# Minibinder design against a Bacteroidota DNA-binding response regulator

Target, a DNA-binding response regulator from Bacteroidota: MIYCRIIIAESSDIMLNGIIELLQSKPHIEIKGKALRYNHLCALVETTPHDLVILGPMITERFSHQLMGYLVNRFPDIKIVQINLDDDEGIIFKKIQRVALSQVV

Starting binder: MVERMKRLIRRKANAKFTKEDMEEVKEIVEEAKREGKEEEIKPILRLFGAMLPFFIKKKKEMEKEKNN

Folding the sequences together gives this model.
């Protein structure tokens, strides 16, 4: 069972909080920070202990490829999970587990 | 139906959720039942349900005015 500390970024505050509500039903998920803007996300990544970053569906649908490039370039060890509107709770947790384990150890 | 629901959520993710929007959700659900596609729409309905309390909270925040 993986204990996972998450920073979540989304451009819609209603969507952001909806996703957090879905995730909070699981024991081993800890939301360490939430960001509505790129600069806030970067500040959280730099200052907040975390295991991965979640990008919400409103971000994923519009600028996910470009944003991922910027994040990986700035934070080479960053782990990112992208959520689509079609993802149910089970799919989201599978994505989290897959990414949390992807870098060996 | 899933595409109608996705468009509704995208449109309302930063906007006020109205009675007309709730009626549209009901229509989408009823259409999915008639077509036997309830399983296709179930995941996005769970997301909508999780968002719903925050639509209500945002409505209260917008109605609470600092200019009395």
């Amino acid at each position: 069972m993986i204990y996972c500390r998450i920073i979540i970024a989304e451009s819609s505050d209603i969507m952001l909080n909806g996703i957090i509500e879905l995730l909070q039903s699981k024991p081993h998920i800890e939301i360490k920070g939430k960001a509505l803007r790129y600069n806030h996300l970067c500040a959280l990544v730099e200052t907040t202990p975390h295991d991965l970053v979640i990008l919400g569906p409103m971000i994923t649908e519009r600028f996910s490829h470009q944003l991922m490039g910027y994040l990986v370039n700035r934070f080479p060890d960053i782990k990112i999970v992208q959520i689509n509107l079609d993802d149910d709770e089970g799919i989201i947790f599978k994505k989290i587990q897959r990414v949390a384990l992807s870098q060996v150890v | 139906m899933v595409e109608r629901m996705k468009r509704l959520i995208r449109r309302k993710a930063n906007a006020k959720f109205t009675k007309e929007d709730m009626e549209e959700v009901k229509e989408i659900v009823e259409e999915a039942k008639r077509e036997g596609k309830e399983e296709e729409i179930k995941p996005i309905l769970r997301l909508f349900g999780a968002m719903l309390p925050f639509f209500i909270k945002k409505k209260k925040e917008m109605e609470k005015e600092k200019n009395n």

All structures and binding effects described here were predicted by computation, and none was measured.

## The binder's helices and first loop

The first mutant combined A15G, in the loop after binder helix 1, with K26I in helix 2. The starting binder, which served as the reference, had no reliable placement on the target, so neither old residue had known contacts. The predicted effect was negative. The mutant could not be placed reliably either, leaving no contacts to explain the result.

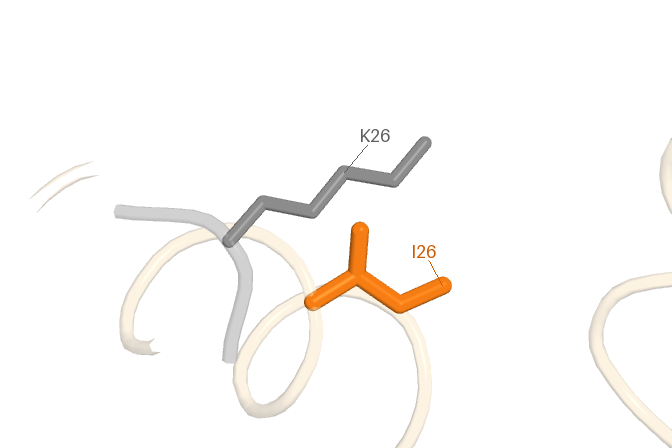
The binder's K26I site, with no target residue near enough to draw; in the close-ups, old side chains are gray, new ones orange and target residues blue. Each close-up shows one of several predicted models, with close polar atoms joined by dashes; the description keeps to bonds found in a majority of the models.

A13Y and A15F put aromatic rings in place of two alanines, at the end of helix 1 and in the following loop, neither with an assignable partner. This mutant was expected to be a weaker binder than the start. Its position on the target remained uncertain, so the added hydrophobic surface had apparently not supplied an anchor.

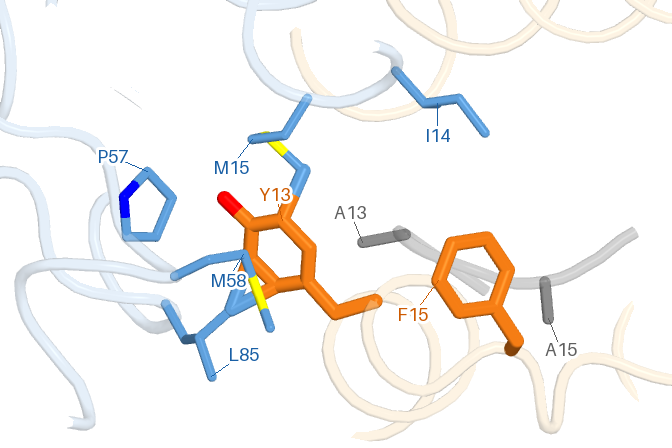
Binder changes A13Y and A15F, with target I14, M15, P57, M58 and L85.

K59V replaced a helix 3 lysine whose contacts were likewise unknown. The calculation disfavored it, and again no dependable binding mode emerged. Valine suits helices less well than lysine, which may have contributed.

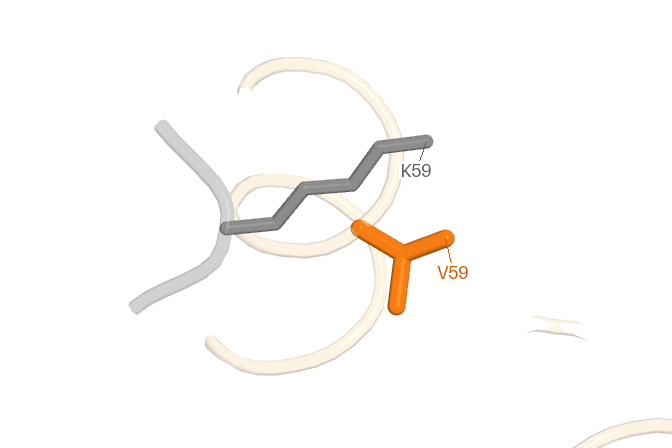
The binder's K59V site, with no target residue near enough to draw.

## Helix 3 and the target surface from I14 to L22

F54Y and F55Y each added a hydroxyl to a helix 3 phenylalanine with no established contacts. Together they were expected to enhance affinity greatly, and this mutant became the reference. The binder now had a well-defined position: Y54 lay against target N17 and hydrogen-bonded to target E21, while Y55 rested on target I14. Tyrosine probably suited this mixed surface because its ring can cover nonpolar atoms while its hydroxyl meets polar groups or water. The gain belonged to the pair, as neither change was made alone.

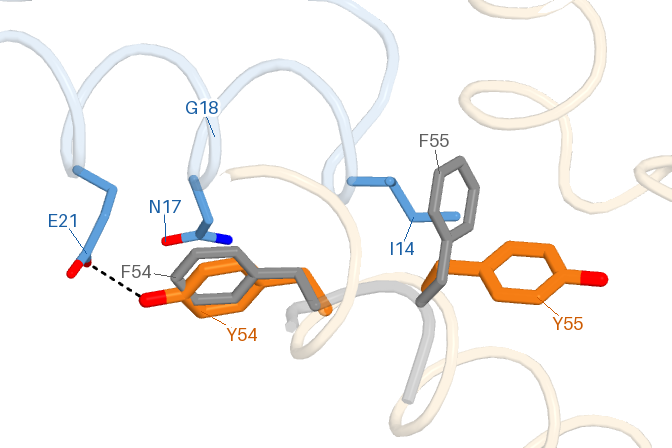
Binder changes F54Y and F55Y, with target I14, N17, G18 and E21.

The next mutant paired I9A with A50V. In helix 1, I9 had only grazed target M15 and L85, whereas A50 in helix 3 sat against target G18, E21 and L22. The predicted effect was strongly negative, and the binder lost its defined position. Valine may have been too bulky for the close approach to G18, or shortening I9 may have loosened the binder's own packing.

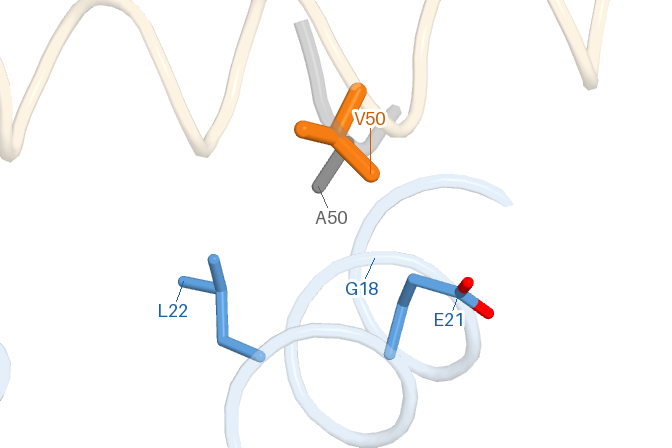
Binder change A50V, with target G18, E21 and L22.

E39G removed a helix 3 side chain that had no consistent contact with the target. The mutant was far inferior by the score and could not be placed with confidence. Interface contacts did not account for this. Glycine makes a backbone more flexible and may have destabilized the start of helix 3.

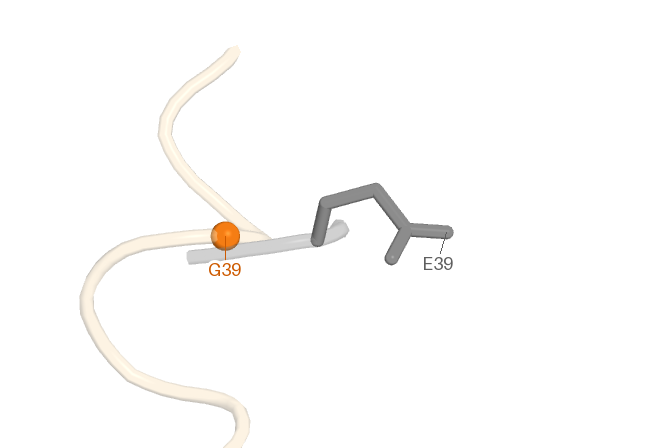
The binder's E39G site, with no target residue near enough to draw.

A50N changed only the alanine facing target G18, E21 and L22. It was expected to reduce affinity sharply, and no reliable complex was modelled. Asparagine is polar and valine is not, but both are larger than alanine and less suited to a helix. A glycine on the target lets a partner helix come very close, and position 50 probably had room for little more than a methyl group.

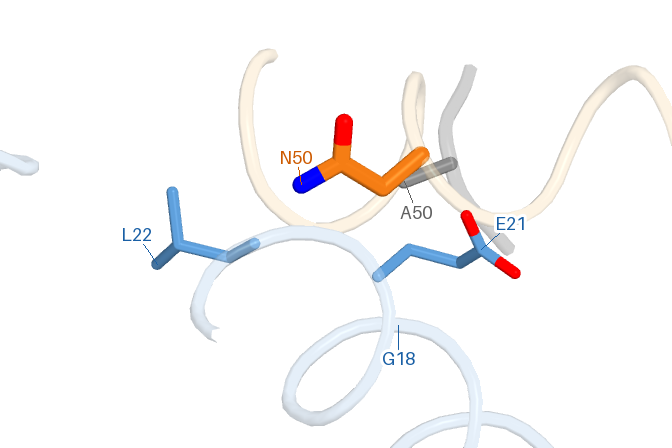
Binder change A50N, with target G18, E21 and L22.

R46K and Y54G were made together in helix 3. R46 had formed a salt bridge with target E89, and Y54 had contacted target N17 and hydrogen-bonded to E21. The calculation strongly disfavored the mutant, whose placement became uncertain. Glycine removed the whole ring and put a flexible residue within the helix, a plausible cause. Lysine kept the charge but lacked arginine's reach, so it may also have played a part.

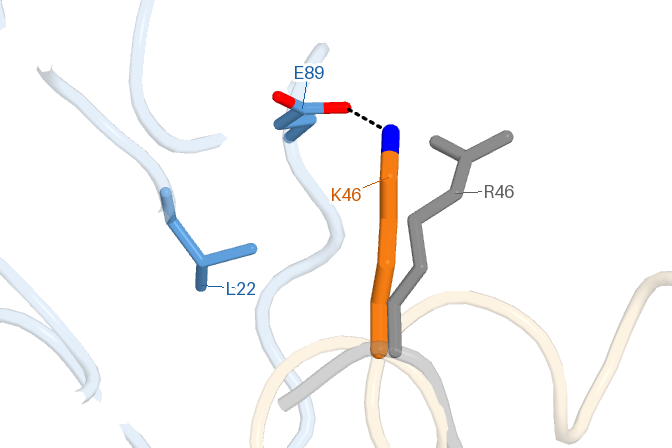
Binder change R46K, with target L22 and E89.

## Helices 1 and 3 along the target's charged rim

R10Q was combined with A15G. Binder R10, in helix 1, had lain across target M58 and L85 and formed a salt bridge with target E61, while A15 only brushed target I14. The mutant was expected to be a much weaker binder and had no well-defined binding mode. Neutral glutamine cannot form that salt bridge and offers a shorter chain for packing, though a more flexible loop could also have been responsible.

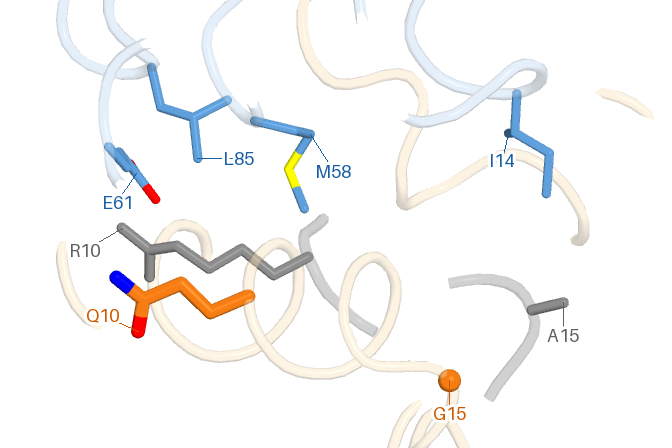
Binder changes R10Q and A15G, with target I14, M58, E61 and L85.

N14D and I44L altered a helix 1 asparagine in marginal contact with target M58 and a helix 3 isoleucine with no regular target partner. The predicted effect was positive, and this mutant replaced the reference. D14 formed a salt bridge with target R62, and L44 packed against target D86. Aspartate added a complementary charge with almost no change in size, while leucine, which branches farther from the backbone, may have reached the target loop more easily. Either or both could have produced the gain.

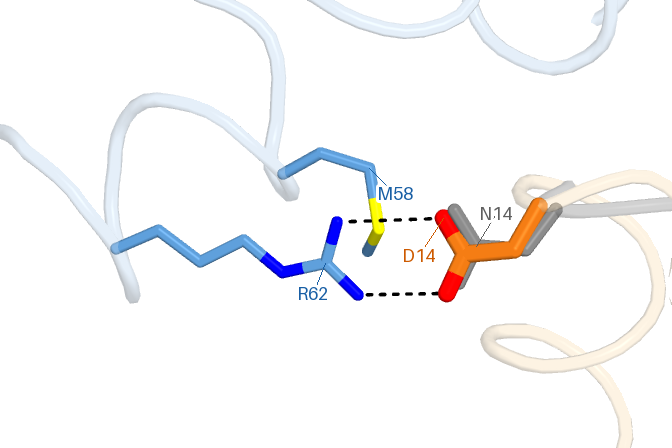
Binder change N14D, with target M58 and R62.

## The target patch from S12 to E21

A15G was next paired with Y54F. Binder A15 had slight contact with target I14, and Y54 lay against target N17 and E21, hydrogen-bonding to the latter. The mutant was inferior by the score. G15 still skimmed I14 and F54 still lay on N17, but the contact with E21 was gone. This suggested that the hydroxyl was useful, although A15G was never tested alone and might have carried its own cost.

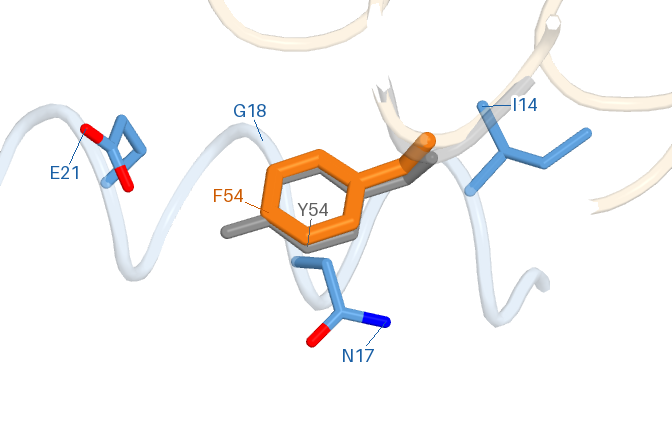
Binder change Y54F, with target I14, N17, G18 and E21.

A13G and K58V affected both binding helices. Binder A13 had nestled against target M15 and M58, with a backbone hydrogen bond to target S12. Binder K58 had lain along target D13 and I14 and formed a salt bridge with that aspartate. The changes were expected to reduce affinity greatly, and the complex was no longer modelled with confidence. Losing the methyl group, the positive charge or some helix stability could each have contributed.

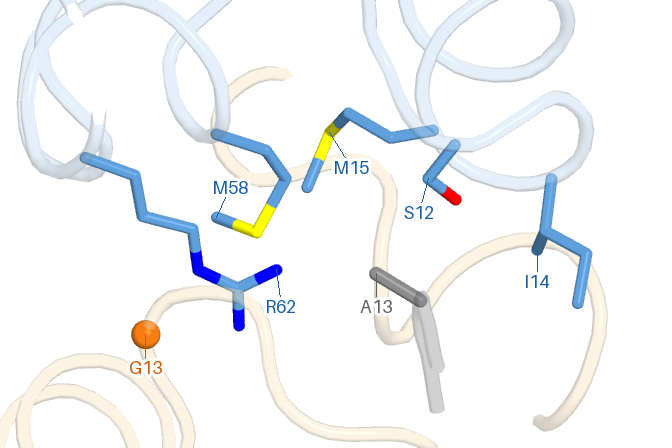
Binder change A13G, with target S12, I14, M15, M58 and R62.

I9V and A13E both fell in helix 1, where I9 had light contact with target M15 and L85, and A13 met target S12, M15 and M58. The calculation disfavored this mutant by a wide margin and gave it no reliable placement. A larger, charged side chain between two methionines seemed the likelier problem, but the modest shortening of I9 could not be excluded.

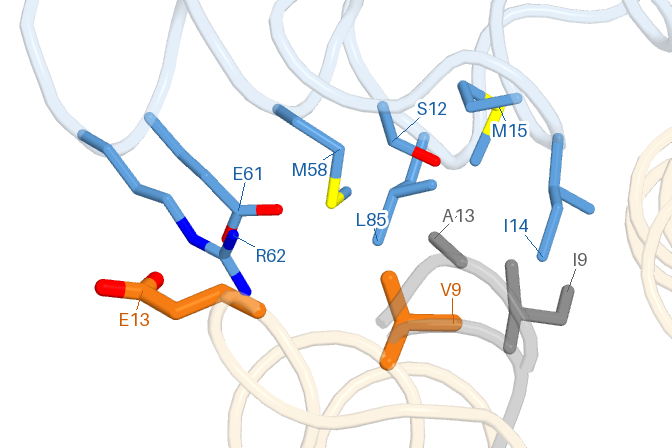
Binder changes I9V and A13E, with target S12, I14, M15, M58, E61, R62 and L85.

## The target's L85 to E89 stretch

K6Y replaced a helix 1 lysine that had packed against target L85 and D86 and formed a salt bridge with D86. The predicted effect was large and negative. Y6 still touched both residues and hydrogen-bonded to D86, but the charge pairing was lost. With target D86, D87, D88 and E89 in a row, a positive charge was probably worth more here than a neutral hydrogen bond.

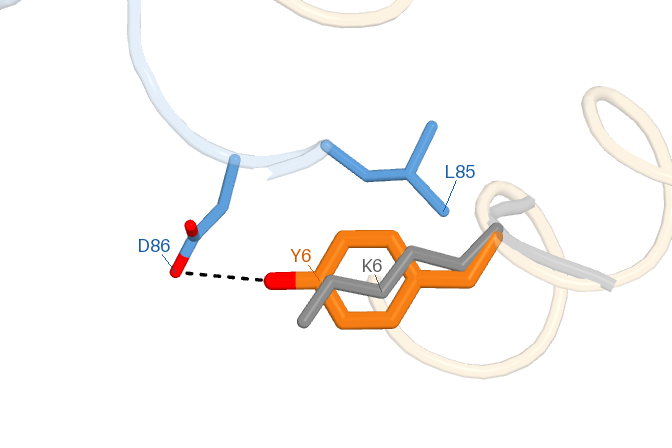
Binder change K6Y, with target L85 and D86.

R46P and L47I changed adjacent helix 3 residues. R46 had paired with target E89, and L47 had covered the hydrophobic target residues M15, I19 and L22. The mutant was expected to be a far weaker binder, and its position on the target was unresolved. Proline removed the charge and, lacking a backbone NH, may have distorted the helix. Isoleucine's different branching may also have fitted the patch poorly.

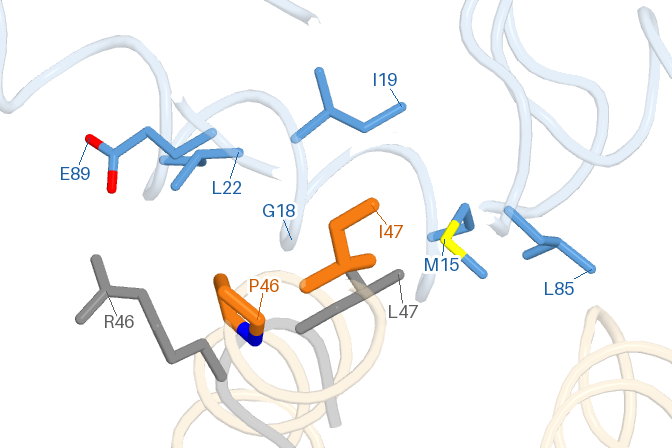
Binder changes R46P and L47I, with target M15, G18, I19, L22, L85 and E89.

## The end of helix 1

K12L replaced a binder lysine that only grazed target I14. It was expected to enhance affinity, and the mutant became the reference. L12 made equally slight contact with I14, but helix 3 contacts shifted. Y54 now packed on target D13 and I14 and hydrogen-bonded to D13 instead of E21, while binder K58 stopped packing against D13 but kept its salt bridge. The benefit was probably indirect, perhaps a small adjustment in how the helices sat, since the contact at position 12 itself did not explain it.

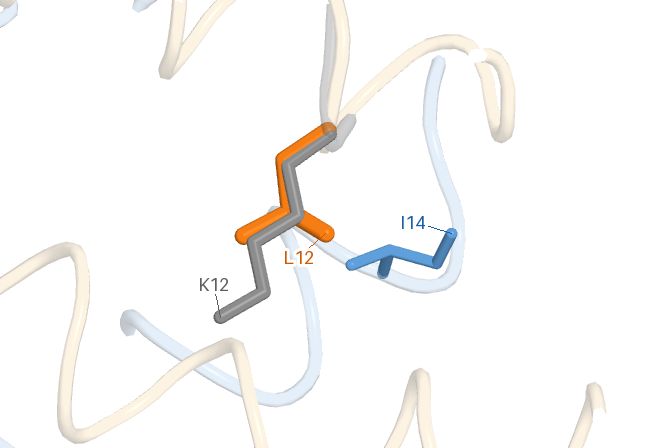
Binder change K12L, with target I14.

A13I enlarged the binder alanine that packed against target M15 and M58 and whose backbone hydrogen-bonded to target S12. The mutant was far inferior by the score. I13 still touched both methionines, but the backbone hydrogen bond disappeared. Binder R10 also lost its packing on target E61 and L85, and binder D14 lost its salt bridge with target R62. The extra bulk probably pushed helix 1 away from the surface.

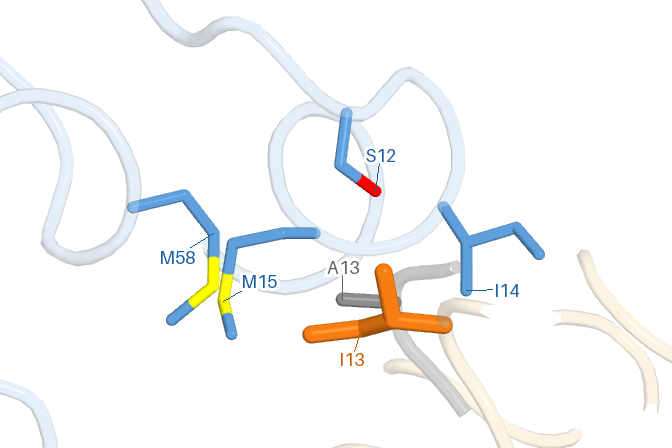
Binder change A13I, with target S12, I14, M15 and M58.

## The best design and the target's preferences

The best design carried K12L, N14D, I44L, F54Y and F55Y. It had a confidently modelled interface and was expected to be a much stronger binder than the start.

Final binder: MVERMKRLIRRLADAKFTKEDMEEVKEIVEEAKREGKEEEIKPLLRLFGAMLPYYIKKKKEMEKEKNN

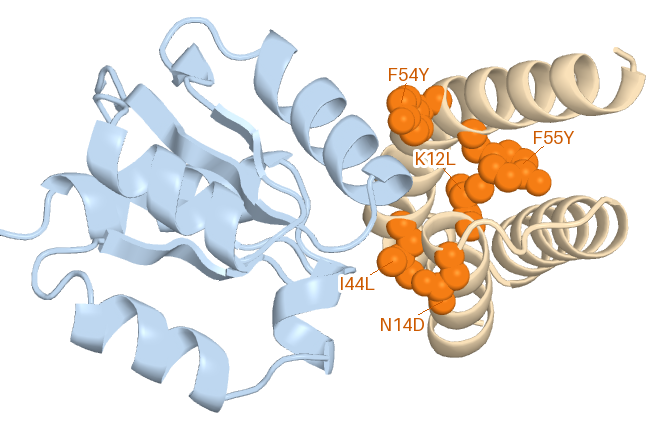
The final complex, with the target pale blue, the binder pale orange and the side chains that differ from the start as orange spheres.

The predictions favored two binder helices covering a hydrophobic center on the target. Binder L47 lay on target M15 and L22, M51 on I14 and M15, and L44 and P43 on the loop from L85 to D88. Tyrosines at binder positions 54 and 55 covered target I14, with the Y54 hydroxyl reaching an acidic residue. Leucine was preferred to lysine at binder position 12.

Around that center, the calculation favored complementary charges: binder K6 with target D86, binder R10 with target E61, binder K58 with target D13, and binder D14 with target R62. Only the K6 charge was tested by a change made alone. Binder R46 paired with target E89 in earlier references, though not in the final model.

The predictions favored keeping alanine at binder positions 13 and 50, where the helices came close to the target. They argued against added bulk at those sites, against neutralizing the positive residues facing the target's acidic groups, and against glycine or proline in the binding helices, even at a position with no steady target contact.